Single swaps in an antibody Fv against an anti-sigma regulatory factor

The target is an anti-sigma regulatory factor from Actinomycetes: MTGHEPATVTRLSRPDIDITVPADGAYLSVLRTAAAGLAARLDFTLDDIEDLRVAVDEACSILLAQASDGRLRCTFTVSDASLTVAARVPSHDPRPPTQDGFAWTVLTALATKVEVKVVSPSTGGHDLVICLTHARSTDPAS

The starting binder is an antibody Fv: VH: QVQLVQSGAEVKKPGASVKVSCKAFGYTFLESVTHWVRQAPGQGLEWVGWIIPNLDRTNYAQKFQGRVTMTRDTSISTAYMELSRLRSDDTAVYYCARLGNVAKKLDIWGQGTMVTVSS VL: DIQMTQSPSSVSASVGDRVTIACRASESVGNLLNWYQQRPGKAPQLLIYAATSLESGVPSRFSGSGSGTDFTLTINSLQPEDFATYYCQQNLGRTFTFGGGTKLEIK

Here is the predicted structure of the unmutated complex.
């Protein structure tokens, strides 16, 4: 190991939870449970928690339809009154996650913000990413 | 052709309830979100809420919480909006509209249903 | 809820004029803003989505601009069919909010 490099100030966003499961719908319950648990800690209403669970399912469904064989990785990041979930799968095809159809329509109706991107890691291939944010409702559950 | 067809005009007394229907044609009702928007005479558009028919999931504007109920019958591709404890200021045209699959736009609107609340 | 303020509430103009209608959001909505046209006695019709994108079939004399909190609908070279009421609408998050409307009247 060479000596200490002068620090480049790099602001790295570290997730609160980082989960990897097989890229298979059978494992989505693990991801839903993690999302629900974090949302409950943040005093999300029952309606917000259910909407977040559905949003996670729809995001993962979009990704799984385009995934090559491999792993589904979800990172969960907590901020003030919101939760950000970044779901990620490998793909042989660099086309971004689909942004039409029912899954996309439901995802964007339920989540506060949705972004898509394609990442090309140094190990080759492509990762398809859906990043969703859900903000806690200020209105009590009715 | 793609369209939304609403039920006919209603006249109600204060304190009653009204249920407006909205039937979808030419698209897959279960693969869309249906919104309700109202317009009092001479006034602007006011969002009431939405329903995701496939999930039977709803979200209402705060003003209507506790008085509005949105439902659907998936076998006949029909959404419903029921407004209870009617007041004279609920007199309005009630529209249903489809949320398009791109960019959260209301791209197809029903013809509107006039609801008149008078004593 | 995000409040949407339109100005002016009404405007008088002649065929051929250029008209600008403003819409302000109480907090940033990014580009998540739509414009609708409503002719008397008719349901609203979508004109512009995502702040600047014209809906299919909308004439090119309509344009949208802005982002964040301040948005503008511009109609170049007004035609007789353009005399209507125009509404902006935010779609950030899970609720929708309409502006109060701008009635465009023939001078």
């Amino acid at each position: 190991m060479t000596g200490h490099e002068p620090a480049t100030v790099t602001r790295l966003s570290r997730p609160d939870i980082d989960i990897t499961v097989p890229a298979d719908g059978a494992y989505l319950s693990v991801l839903r449970t993690a999302a629900a648990g974090l949302a409950a800690r943040l005093d999300f209403t029952l309606d917000d928690i259910e909407d977040l669970r559905v949003a996670v399912d729809e995001a993962c469904s979009i990704l799984l339809a385009q995934a090559s064989d491999g792993r589904l990785r979800c990172t969960f990041t907590v901020s003030d009154a919101s939760l950000t979930v970044a779901a990620r799968v490998p793909s042989h095809d660099p086309r971004p996650p689909t942004q039409d159809g029912f899954a996309w329509t439901v995802l964007t109706a339920l989540a506060t913000k949705v972004e898509v991107k394609v990442v090309s890691p140094s190990t080759g291939g492509h990762d398809l990413v859906i990043c969703l944010t859900h903000a806690r409702s200020t209105d009590p559950a009715s | 052709q793609v369209q939304l067809v609403q039920s006919g005009a209603e006249v109600k007394k204060p304190g009653a309830s009204v249920k407006v229907s909205c039937k979808a044609f030419g698209y897959t009702f279960l693969e869309s979100v249906t919104h309700w928007v109202r317009q009092a005479p001479g006034q602007g558009l006011e969002w009431v809420g939405w329903i995701i028919p496939n999930l039977d999931r709803t979200n209402y504007a705060q003003k209507f919480q506790g008085r509005v109920t949105m439902t659907r019958d998936t076998s006949i591709s029909t959404a419903y909006m029921e407004l209870s404890r009617l007041r004279s200021d609920d007199t309005a045209v009630y529209y249903c509209a489809r949320l398009g699959n791109v960019a959260k736009k209301l791209d197809i609107w029903g013809q509107g249903t006039m609801v008149t609340v008078s004593s | 809820d995000i409040q949407m303020t339109q100005s002016p509430s009404s405007v008088s103009a002649s065929v051929g004029d250029r008209v600008t209608i403003a819409c302000r959001a109480s907090e940033s909505v990014g580009n998540l803003l739509n414009w609708y046209q409503q002719r008397p006695g008719k349901a609203p019709q979508l004109l512009i989505y995502a702040a600047t994108s014209l809906e299919s079939g909308v004439p090119s004399r309509f344009s949208g601009s802005g982002s964040g909190t301040d948005f503008t609908l511009t109609i170049n070279s007004l035609q007789p069919e353009d005399f209507a009421t125009y509404y902006c609408q935010q779609n950030l998050g899970r609720t929708f909010t309409f502006g109060g409307g701008t009635k465009l009247e023939i001078k």

The site includes helical target residues Asp51, Phe102, Thr105, Thr108, Ala109 and Leu110, along with loop residues such as Asp100 and Gly101. HC and LC mark the binder's heavy and light chains, each numbered sequentially. All structures and binding changes here come from a computational model that judges predicted interfaces, and none is measured. Each variant carries one swap and is compared with its parent, the best design so far.

HC Arg57, in CDR-H2, forms a salt bridge with target Asp51 and rests against Glu50. How would you characterise the effect of HC arginine 57 to serine? It is very unfavourable: predicted binding suffers badly. The variant has no reliably modelled pose, but a short, neutral serine presumably cannot replace the charge pair.

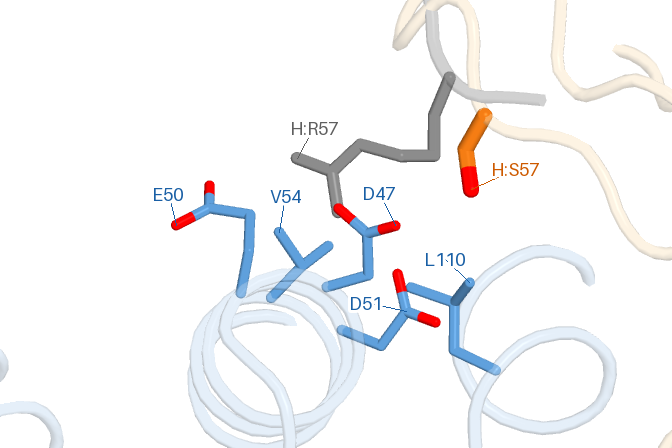
HC arginine 57 to serine, with the old side chain gray, the new one orange, and target Asp47, Glu50, Asp51, Val54 and Leu110 blue. The close-ups each come from a single predicted structure, whose polar contacts are dashed; the description keeps to bonds found in a majority of the models.

Does HC arginine 57 to phenylalanine, which trades the same partner of target Asp51 and Glu50 for an aromatic ring, enhance binding? No, it sharply reduces predicted binding. The pose is again uncertain, though the result suggests that bulk is no substitute for positive charge beside these acidic residues.

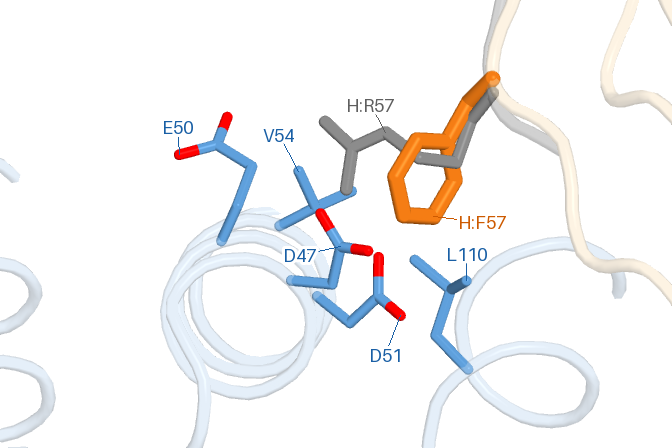
HC arginine 57 to phenylalanine, laid onto the parent's pose, with target Asp47, Glu50, Asp51, Val54 and Leu110.

LC Arg94, in CDR-L3, makes salt bridges with target Asp48 and Asp51 and lies against Leu110 and His134. If a colleague asks whether LC arginine 94 to leucine binds more poorly or more strongly than the parent, what is your opinion? It is predicted to bind far more poorly. No dependable pose emerges, but leucine cannot form salt bridges, and that is the likely cost.

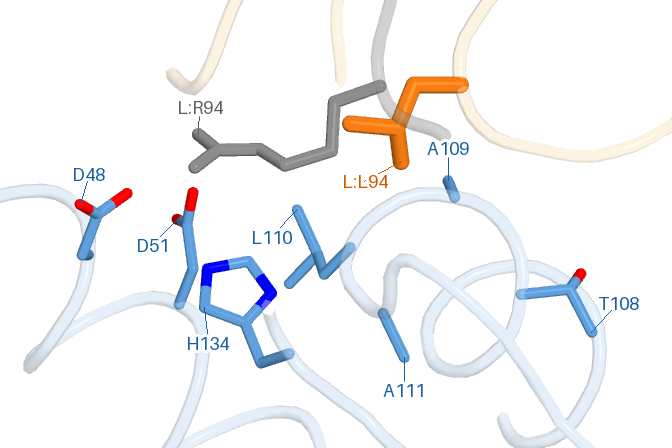
LC arginine 94 to leucine, with target Asp48, Asp51, Thr108, Ala109, Leu110, Ala111 and His134.

HC Asn54, in CDR-H2, sits against target Phe102. Should HC asparagine 54 to serine be considered a gain-of-binding swap? Yes, the computed gain is large, and this variant becomes the parent. Serine only grazes Phe102. LC Arg94 gains a hydrogen bond to the backbone of target Ala109 and leaves His134, while HC Lys104 loses its bond to the backbone of target Thr108. Perhaps the smaller side chain lets the binder settle more comfortably around Phe102.

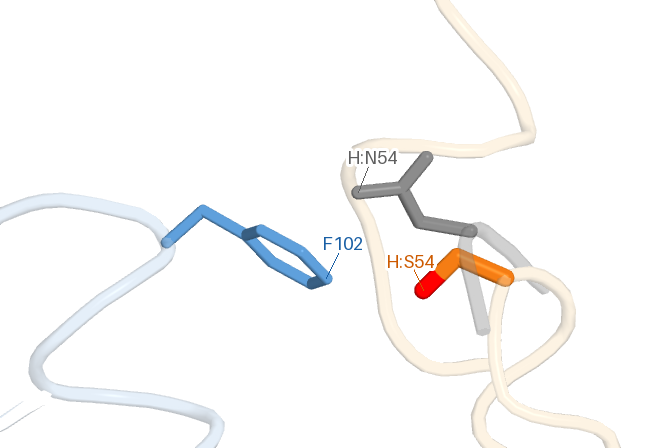
HC asparagine 54 to serine, with target Phe102.

LC Gly93, in CDR-L3, just brushes target Thr108. What does LC glycine 93 to threonine do to binding? Modelled binding suffers greatly. Threonine makes only a glancing contact with target Thr112, which does not explain the loss. The loop may need glycine's flexibility to position the neighbouring LC Arg94.

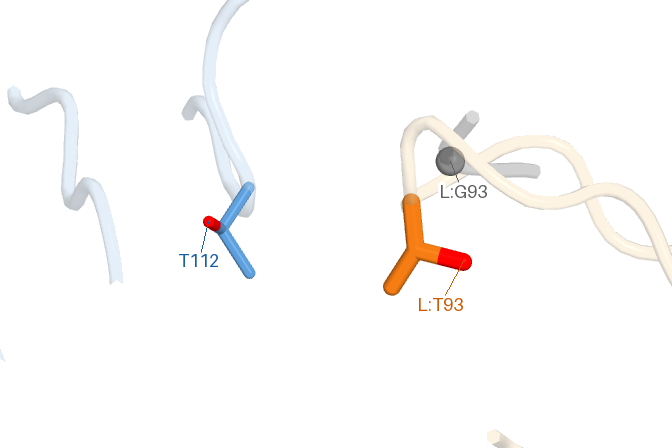
LC glycine 93 to threonine, with target Thr112.

HC Ser32, in CDR-H1, lightly touches target Phe102. Does HC serine 32 to histidine enhance binding? Yes, it enhances predicted binding, and the swap is carried forward. Histidine's own contact with Phe102 is just as faint. Elsewhere, HC Arg57 takes over from HC Ile52 against target Leu110, and LC Arg94 settles onto target Ala109, so the benefit may be indirect.

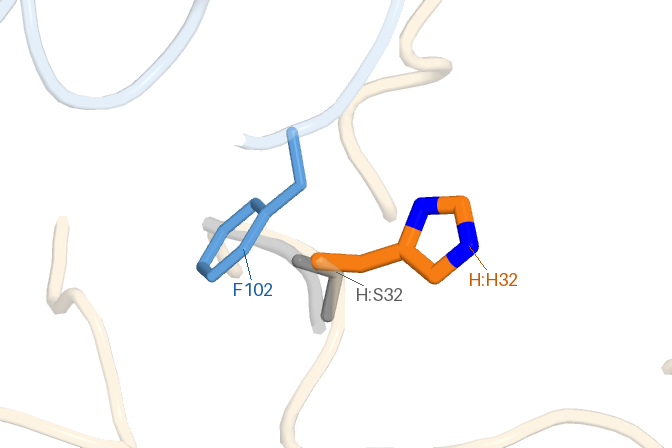
HC serine 32 to histidine, with target Phe102.

In this parent, HC Arg57 leans on target Asp51 and Leu110 and keeps its salt bridge with Asp51. Would you tell a colleague to expect weaker or stronger binding from HC arginine 57 to valine? The prediction is much weaker binding. Valine scarcely reaches either residue. LC Arg94 gives up its packing on target Ala109 for a salt bridge with Asp51, contact with Leu110 and a hydrogen bond to that leucine's backbone, but this apparently cannot make up for the missing arginine.

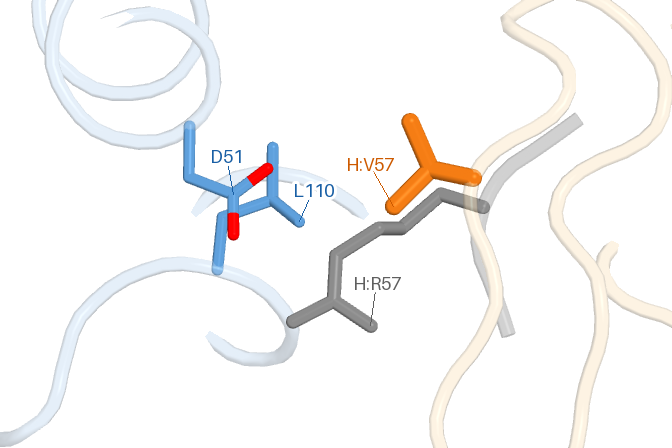
HC arginine 57 to valine, with target Asp51 and Leu110.

HC Gly100, in CDR-H3, has no consistent contact with the target. Does HC glycine 100 to serine count as a gain-of-binding swap? Yes, the variant gains binding in the model and becomes the parent. Serine only skims target Thr105, while LC Arg94 picks up a salt bridge with target Asp51 and contact with Leu110. Serine is less flexible than glycine and may steady CDR-H3 in a useful shape.

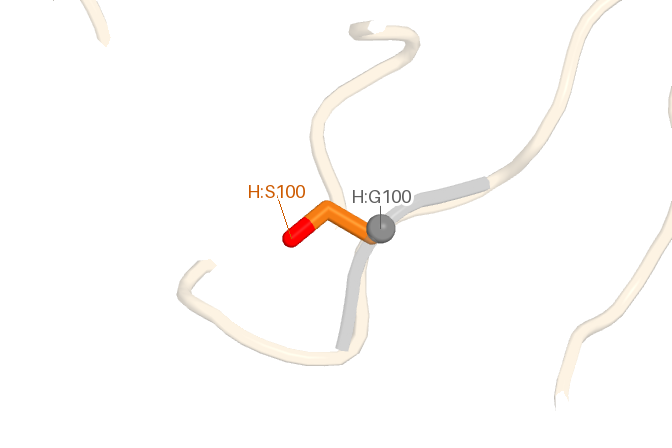
HC glycine 100 to serine, with no target residue near enough to be drawn.

Next door, HC Asn101 nestles against target Gly101 and Phe102, makes a backbone-to-backbone hydrogen bond with that glycine, and hydrogen-bonds to target Thr105. How would you describe the effect of HC asparagine 101 to leucine? It is strongly unfavourable for computed binding. Leucine keeps the packing and the backbone bond but loses the bond to Thr105. Elsewhere, HC Lys104 still touches target Thr108 but no longer bonds to it, HC Ile52 shifts from target Phe102 to Leu110, and LC Arg94 moves its hydrogen bond from the backbone of target Ala109 to that of Leu110. Since leucine is close to asparagine in size, the missing polar amide is the likely cause.

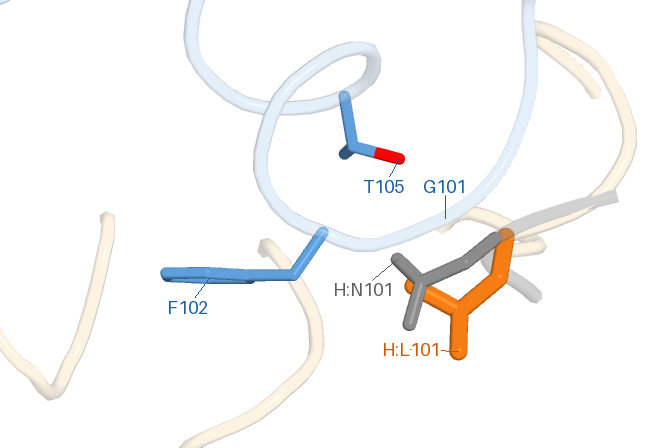
HC asparagine 101 to leucine, with target Gly101, Phe102 and Thr105.

HC Arg57 now meets the target through its salt bridge with Asp51. Does HC arginine 57 to histidine strengthen binding? No, predicted binding falls steeply. Histidine hydrogen-bonds to Asp51 and rests on target Leu110, and HC Ile52 gains contact with target Val106. Histidine is shorter than arginine and mostly uncharged at neutral pH, so its hydrogen bond is probably a poor replacement for the salt bridge.

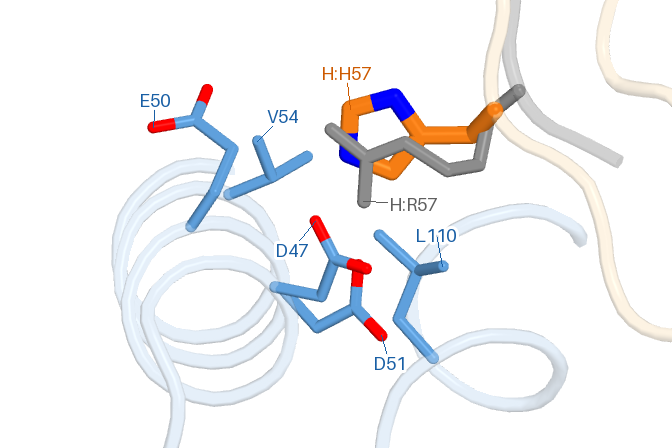
HC arginine 57 to histidine, with target Asp47, Glu50, Asp51, Val54 and Leu110.

HC Glu31, in CDR-H1, has only marginal contact with target Phe102 in this parent. If two colleagues disagree over whether HC glutamate 31 to arginine weakens or strengthens binding, whose side do you take? The model predicts weaker binding. Arginine lies more fully against Phe102, but HC Ile52 loses contact with that ring. The exchange may be a poor one, or the reversed charge may itself be costly.

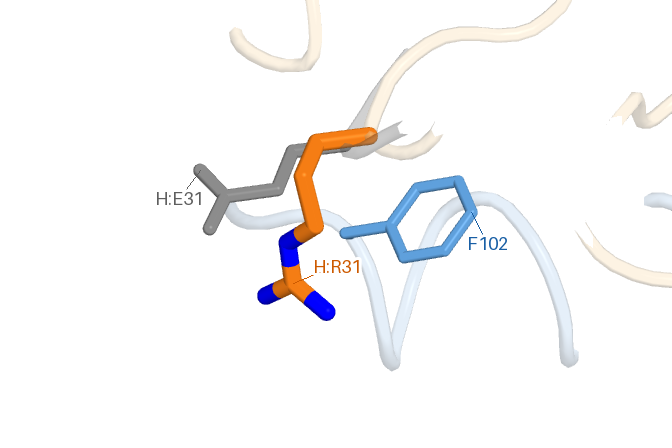
HC glutamate 31 to arginine, with target Phe102.

Return to HC Asn101, which touches target Gly101 and Phe102 and bonds to Gly101 and Thr105. Should HC asparagine 101 to histidine be considered a gain? No, the predicted loss is large. Histidine keeps the packing but makes neither hydrogen bond, and HC Lys104 loses its bond to target Thr108. New contacts appear between HC Ile52 and target Leu110 and between HC Leu99 and target Thr105. Polarity alone seems insufficient, perhaps because the ring holds its nitrogens in unsuitable places.

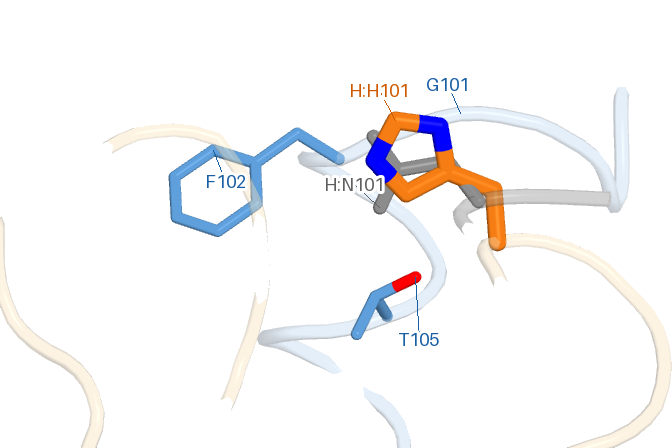
HC asparagine 101 to histidine, with target Gly101, Phe102 and Thr105.

What is the effect of HC asparagine 101 to glycine, at the same position beside target Gly101, Phe102 and Thr105? Binding is expected to suffer severely. The model cannot place this variant with confidence, but removing the side chain presumably sacrifices both packing and the bond to Thr105.

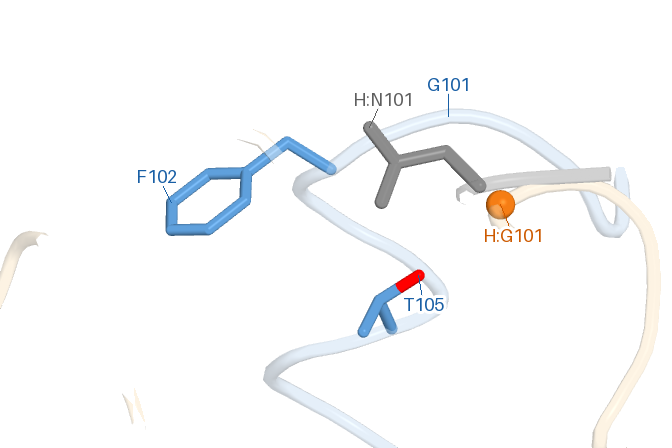
HC asparagine 101 to glycine, with target Gly101, Phe102 and Thr105.

HC Ile52, in CDR-H2, presses against target Phe102. Does HC isoleucine 52 to tyrosine enhance binding? No, it greatly reduces modelled binding. Without a trustworthy pose, we can only suppose that the larger ring crowds a space that suits isoleucine.

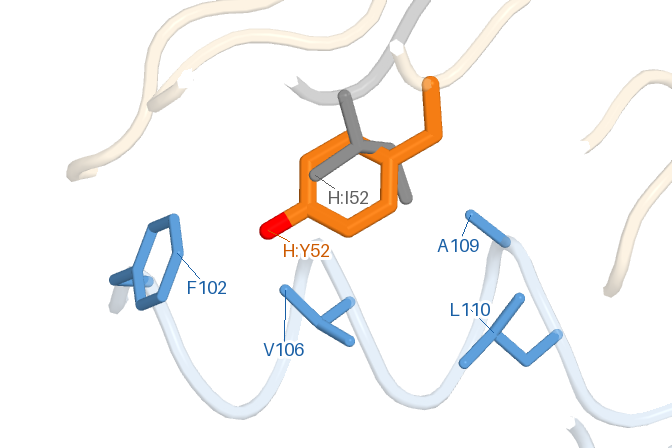
HC isoleucine 52 to tyrosine, with target Phe102, Val106, Ala109 and Leu110.

The best design overall combines HC asparagine 54 to serine, HC serine 32 to histidine and HC glycine 100 to serine. It is predicted to bind far better than the start, and its interface is modelled with confidence.

Its sequence is: VH: QVQLVQSGAEVKKPGASVKVSCKAFGYTFLEHVTHWVRQAPGQGLEWVGWIIPSLDRTNYAQKFQGRVTMTRDTSISTAYMELSRLRSDDTAVYYCARLSNVAKKLDIWGQGTMVTVSS VL: DIQMTQSPSSVSASVGDRVTIACRASESVGNLLNWYQQRPGKAPQLLIYAATSLESGVPSRFSGSGSGTDFTLTINSLQPEDFATYYCQQNLGRTFTFGGGTKLEIK

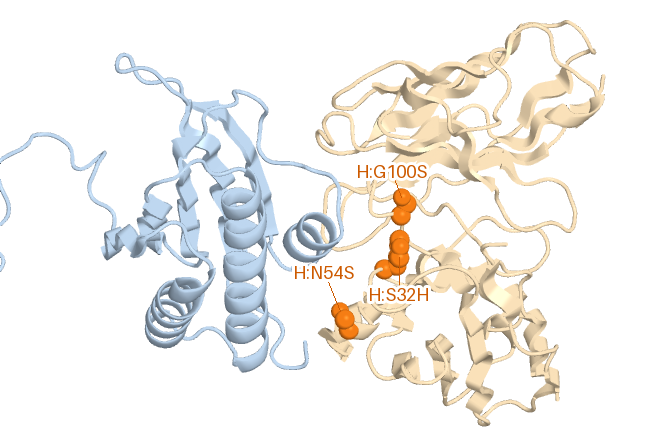
The whole final complex, with the target pale blue, the binder pale orange and the side chains that differ from the start as orange spheres.

So what does this target want from a binder? The predictions favour arginines at HC 57 and LC 94, both paired with target Asp51. LC Arg94 also lies along target Ala109, Leu110 and Ala111 and bonds to the Ala109 backbone. They favour asparagine at HC 101, fitted against target Gly101 and Phe102 and bonded to Thr105, and the aliphatic isoleucine at HC 52 against Phe102. Other contacts, untested by swaps, join HC Trp50 to target Ala109, HC Val102 to target Asp100 and HC Lys104 to target Thr108.

The computed gains come from positions that hardly touch the target, with serine at HC 54 and HC 100 and histidine at HC 32, probably by helping other residues sit well. The predictions argue against neutral replacements for either arginine, giving up the amide at HC 101, a bulky ring at HC 52, threonine in place of LC Gly93, and arginine at HC 31.